# Designing an antibody Fv against a DUF1492 domain-containing protein

The target is a DUF1492 domain-containing protein from a Clostridiales bacterium.

Target sequence: MSRISEKKPTYNIKNELSQYRHIKYELQLLRSELRELETLREAAAALKGKEHPESDTADFDSRISKLEDSIKTRMDELISKYERIERYIESIDIPFIRSAMKHRFLYGKTWQQTAFALGEYDEQYARKRCERYMKLNGQL

Starting Fv, numbered sequentially along each chain: VH: QVQLVQSGAEVKKPGASVKVSCKASGYEDQDEPIHWVRQAPGQGLEWMGEIDQSDGESNYNEKFKSRVTMTRDTSTSTVYMELSSLRSEDTAVYYCAREHFPPSFDLWGQGTTVTVSS VL: DIQMTQSPSSLSASVGDRVTITCRASQGRHQFVAWYQQKPGKAPKLLIYSDYRLRTGVPSRFSGSGSGTDFTFTISSLQPEDIATYYCQQGFYLRWTFGQGTKLEIK

All structures here, and all gains, losses and ties in binding, are computed rather than measured.

## Around target R31 and R35

Step 1. Is VH Y27->M with VH E50->D and VL Y49->H an upgrade on the starting design?

Prediction: No, a large downgrade. In the starting design, VH Y27 rests against target Y107, VH E50 forms salt bridges with target R31 and R35, and framework residue VL Y49 hydrogen-bonds to target E83. The shorter aspartate and histidine may fall short of those partners, but the variant cannot be placed reliably, so its contacts are unknown.

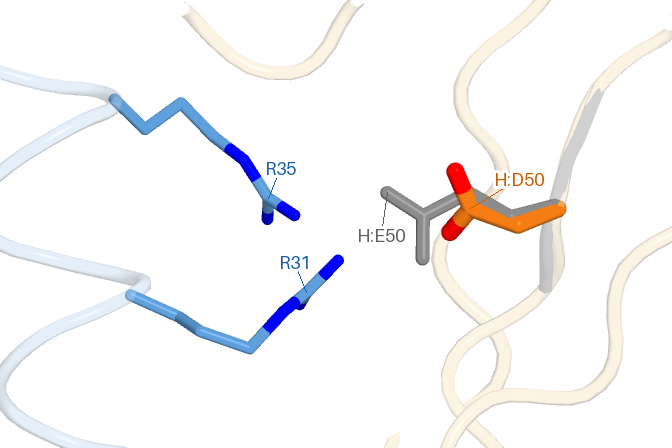
VH E50->D overlaid on the earlier pose, with the old side chain gray, the new one orange, and target R31 and R35 blue. Each close-up shows one of several predicted models, with close polar atoms joined by dashes; the description keeps to bonds found in a majority of the models.

Step 2. A colleague asks whether VH E50->M with VL T56->V and VL W96->E binds more poorly or more strongly than the best design so far. What is your opinion?

Prediction: More poorly. Uncharged methionine gives up both salt bridges of VH E50 in CDR2. VL E96 gains one with target R31, while VL position 56 only grazes target R87 either way. The new acid apparently cannot replace one that reaches both arginines.

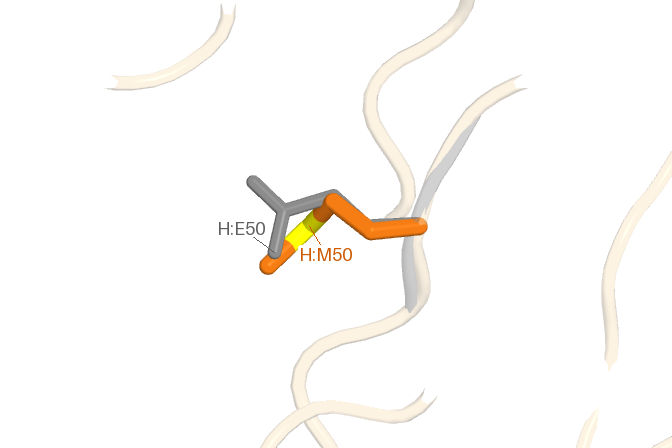
VH E50->M, with the old binder overlaid on the new pose and no target residue near enough to draw.

## The CDR1 loops and VH CDR3

Step 3. What would you expect from VH H100->L with VH P102->T, both in CDR3?

Prediction: Expect weaker binding. VH H100 lies against target Y82 and E86 and hydrogen-bonds to E86; leucine cannot make that bond and only brushes Y82. VH position 102 moves from target L27 to I79 and Y82. Contacts in VH CDR1 are also lost, so the cost may extend beyond the substituted loop.

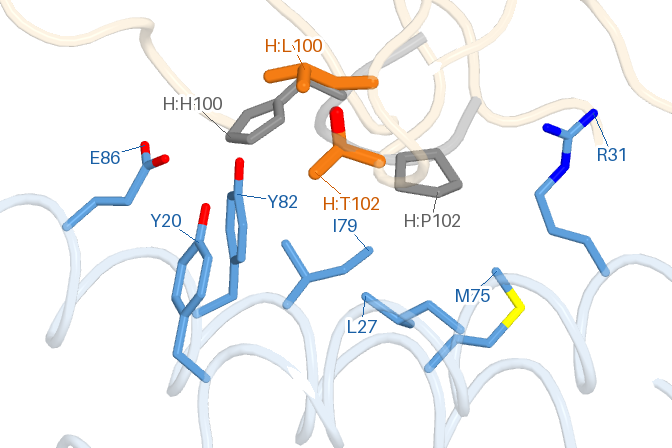
VH H100->L and VH P102->T, with target residues including L27, I79, Y82 and E86.

Step 4. How is binding affected by VH D31->K with VL Y93->H?

Prediction: Very negatively. VH D31 in CDR1 forms a salt bridge with target R21 and a backbone hydrogen bond to Q28, while VL Y93 in CDR3 leans on target E68. No dependable pose emerges for the variant. Repulsion between the new lysine and target R21 is plausible, though neither substitution is isolated.

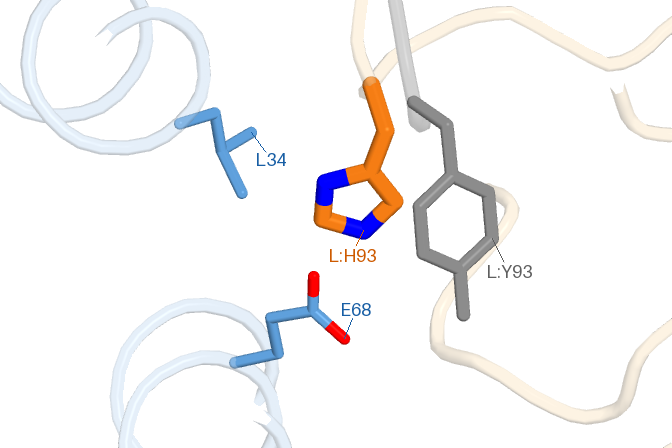
VL Y93->H overlaid on the earlier pose, beside target L34 and E68.

Step 5. Is binding preserved in the variant with VH E28->T, VH D29->F and VH P102->V?

Prediction: No, it is greatly reduced. VH T28 still touches target Y107 but lacks the glutamate's salt bridge to K109. VH F29 finds no stable partner, where aspartate paired with target R21 and K24. VH position 102 trades target L27 for I79, and the pose shifts. Removing two CDR1 acids from a basic surface probably contributes.

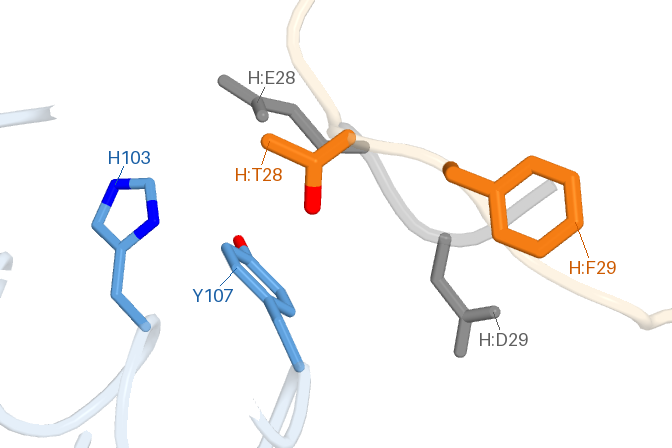
VH D29->F and VH E28->T, with the old binder overlaid on the new pose, near target H103 and Y107.

Step 6. Is VH D29->R with VL R53->K an upgrade?

Prediction: No, a downgrade. VH R29 brings positive charge where target R21 and K24 had an acidic partner, and it makes no lasting contact. In CDR2, VL R53 engaged target D76, I79, S80 and E83; the lysine instead pairs with target E86 in a different pose. Either change could be responsible.

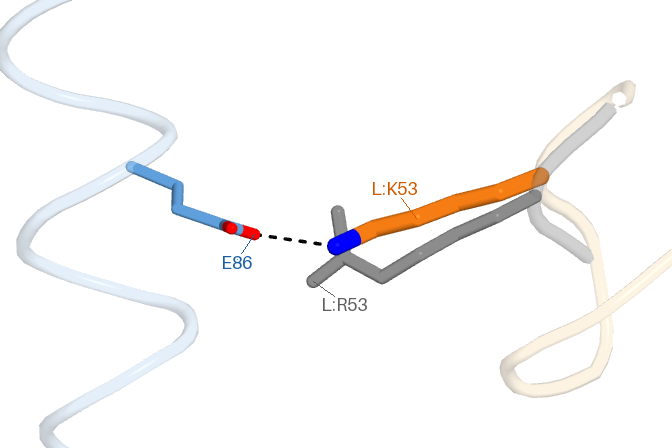
VL R53->K, with the old binder overlaid on the new pose, beside target E86.

Step 7. My colleague wonders whether VH Y27->H with VH H100->N strengthens or weakens binding. What do you think?

Prediction: It weakens binding greatly. Both side chains shrink, which may reduce the packing of VH position 27 on target Y107 and of VH position 100 on target Y82 and E86. The variant's placement is too uncertain to check this.

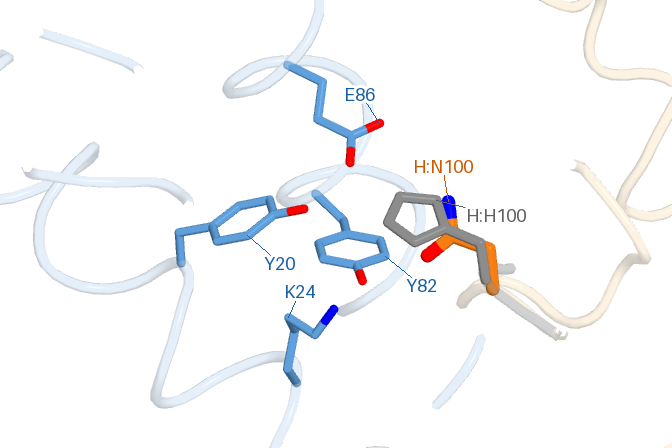
VH H100->N overlaid on the earlier pose, among target Y20, K24, Y82 and E86.

Step 8. What would you expect from VH E32->D with VL F32->Y, one in each CDR1?

Prediction: Expect stronger binding. VL Y32 keeps the ring's contacts with target K72, M75, D76 and I79, and adds hydrogen bonds to the side chain and backbone of D76. The shorter VH D32 retains the salt bridge to target K24 but loses a hydrogen bond to Y82. The tyrosine hydroxyl may explain the gain, although the substitutions are only tested together. Both carry forward into the best design so far.

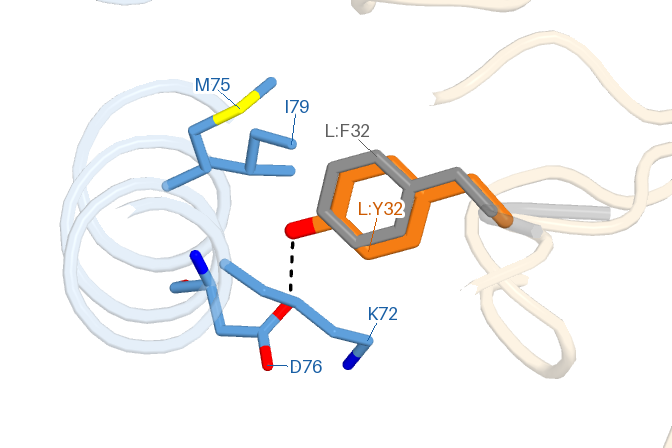
VL F32->Y against target K72, M75, D76 and I79.

## The CDR2 and CDR3 loops and their neighbors

Step 9. How is binding affected by VH S54->K with VH P103->T and VL L94->K?

Prediction: Positively. VL L94 in CDR3 lay against target R31, L34 and R35; lysine instead reaches a salt bridge with target E42 and a hydrogen bond with T39. In CDR2, VH K54 turns a glancing contact with target Q28 into a hydrogen bond. VH position 103 has no consistent partner before or after. Long side chains reaching new polar partners probably help, and all three substitutions join the best design so far.

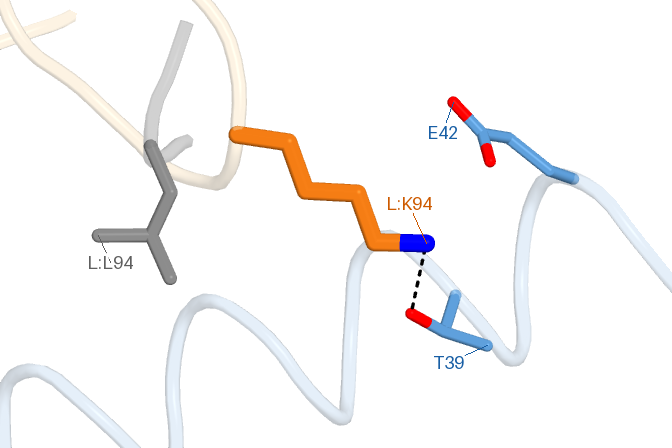
VL L94->K, with the old binder overlaid on the new pose, beside target T39 and E42.

Step 10. Is binding preserved with VH F101->L and VL R53->K?

Prediction: No, it is sharply reduced. VH F101 in CDR3 covered target Y82 and E83, whereas leucine touches only Y82. VL K53 keeps target I79 and S80 but loses the E83 salt bridge and the hydrogen bond to the D76 backbone. VH E50 also loses both salt bridges. Together with step 6, this suggests that arginine's branched tip can span partners that lysine cannot, though the swap is never tested alone.

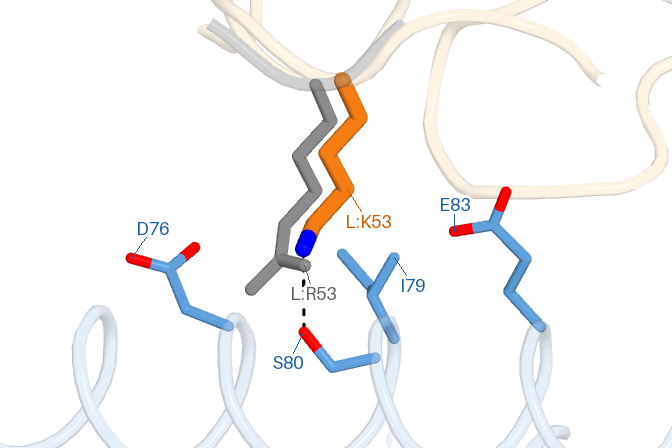
VL R53->K among target D76, I79, S80 and E83.

Step 11. Is VH H100->L with VL Q31->G an upgrade?

Prediction: No, more of a sidegrade. Leucine forfeits the hydrogen bonds to target Y82 and E86 but packs against K24 and Y82. Glycine removes only a faint CDR1 contact with target K72. VH CDR1 loses salt bridges to target K24 and K109 while gaining contacts at Y107 and G108. Histidine therefore seems replaceable in this setting, and the loss in step 3 may reflect VH P102->T or the earlier background. Neither substitution is kept.

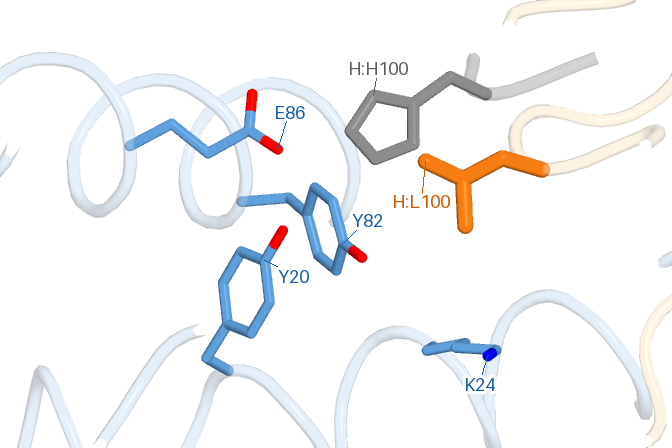
VH H100->L among target Y20, K24, Y82 and E86.

Step 12. A colleague asks whether VH D31->K with VL T56->Q binds more poorly or more strongly. What is your view?

Prediction: More poorly. Lysine loses the aspartate's contacts with target R21, K24 and Q28, and neighboring VH E28 and D29 lose salt bridges to target K109 and K24. VL Q56 in CDR2 only skims target E86 and E90. As in step 4, positive charge facing a basic patch is the likely problem.

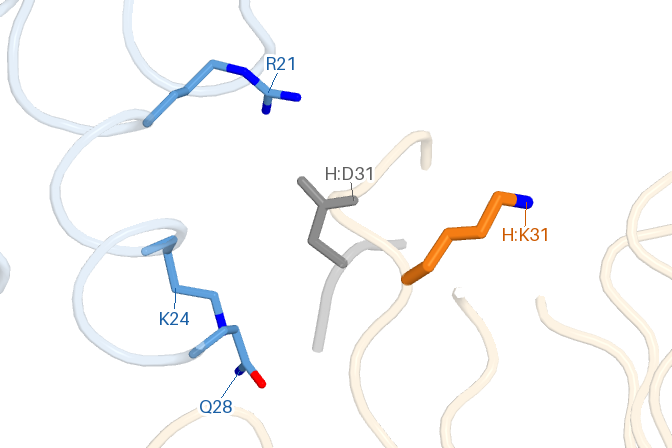
VH D31->K near target R21, K24 and Q28.

Step 13. What would you expect from VL F92->N with VL Y93->A, both in CDR3?

Prediction: Expect stronger binding. VL position 92 leaves target L34 and K72 for E38. VL A93 gives up the tyrosine's hydrogen bond to target E68, but keeps the backbone hydrogen bond to R35 and nestles against R31, L34 and R35. VH N59 and VL K94 gain packing on target R35 and E42, respectively. Removing two rings may let this loop sit closer to the helix. Both substitutions enter the best design so far.

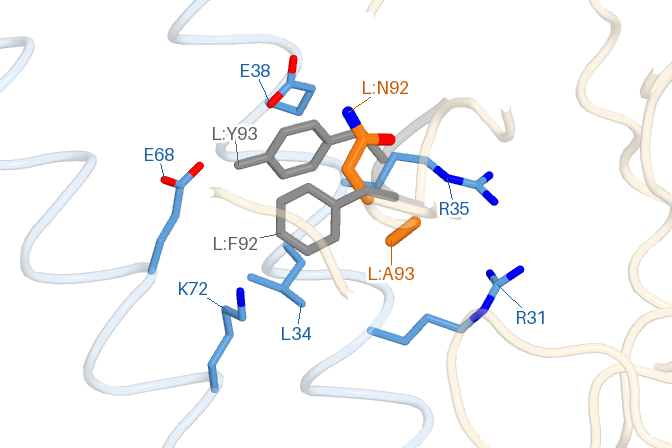
VL F92->N and VL Y93->A, with target R31, L34, R35, E38, E68 and K72.

Step 14. How is binding affected by VH Y27->F with VH P102->Y?

Prediction: Negatively. VH position 27 loses an already marginal contact with target Y107. VH P102 fitted against target L27, M75 and I79; tyrosine drops I79, adds Q28 and R31, and hydrogen-bonds to the K24 backbone. However, VH D31, D32 and H100 lose polar contacts with target Q28, K24 and Y82, respectively. The bulky ring may displace its neighbors, so neither substitution is retained.

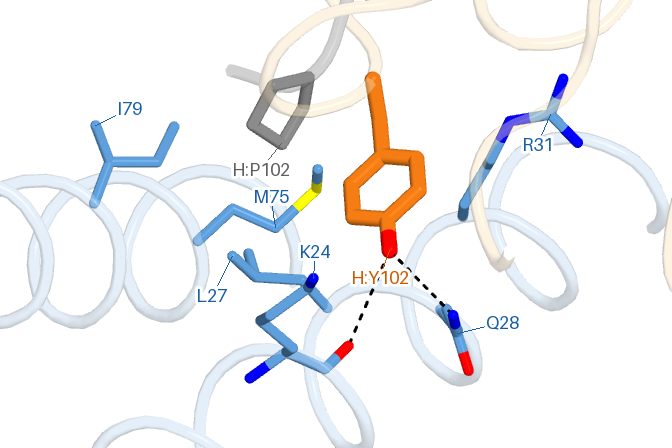
VH P102->Y among target K24, L27, Q28, R31, M75 and I79.

## The whole interface

The best design overall comes from step 13 and is predicted to bind far better than the starting design, in a confidently modelled pose. It carries VH E32->D, S54->K and P103->T, together with VL F32->Y, F92->N, Y93->A and L94->K.

Final sequence: VH: QVQLVQSGAEVKKPGASVKVSCKASGYEDQDDPIHWVRQAPGQGLEWMGEIDQKDGESNYNEKFKSRVTMTRDTSTSTVYMELSSLRSEDTAVYYCAREHFPTSFDLWGQGTTVTVSS VL: DIQMTQSPSSLSASVGDRVTITCRASQGRHQYVAWYQQKPGKAPKLLIYSDYRLRTGVPSRFSGSGSGTDFTFTISSLQPEDIATYYCQQGNAKRWTFGQGTKLEIK

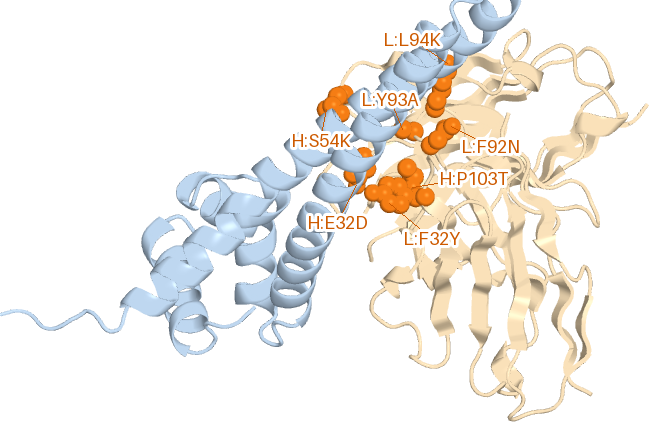
The final complex, with the target pale blue, the binder pale orange, and side chains that differ from the start as orange spheres.

The predictions favor acids opposite the target's basic residues: VH E28 at target K109, VH D29, D31 and D32 around target R21 and K24, and VH E50 and E99 at the target R31 and R35 pair. Across from target acids, they favor arginine at VL 53 for E83 and lysine at VL 94 for E42, with VL Y49 also hydrogen-bonding to target E83.

For packing, they favor proline at VH 102 against target L27, M75 and I79, phenylalanine at VH 101 against target Y82, and tyrosine at VL 32 against target K72 and M75. Compact residues suit VL 92 and 93 near target L34 and E38. VH H100 bonds to target Y82 and E86, though leucine is tolerated in one setting.

Because every step combines substitutions, these preferences remain inferences. The predictions argue against positive charge at VH 29 or 31, shortening or neutralizing VH E50, lysine at VL 53, and replacing VH P102, even when the replacement touches more of the target.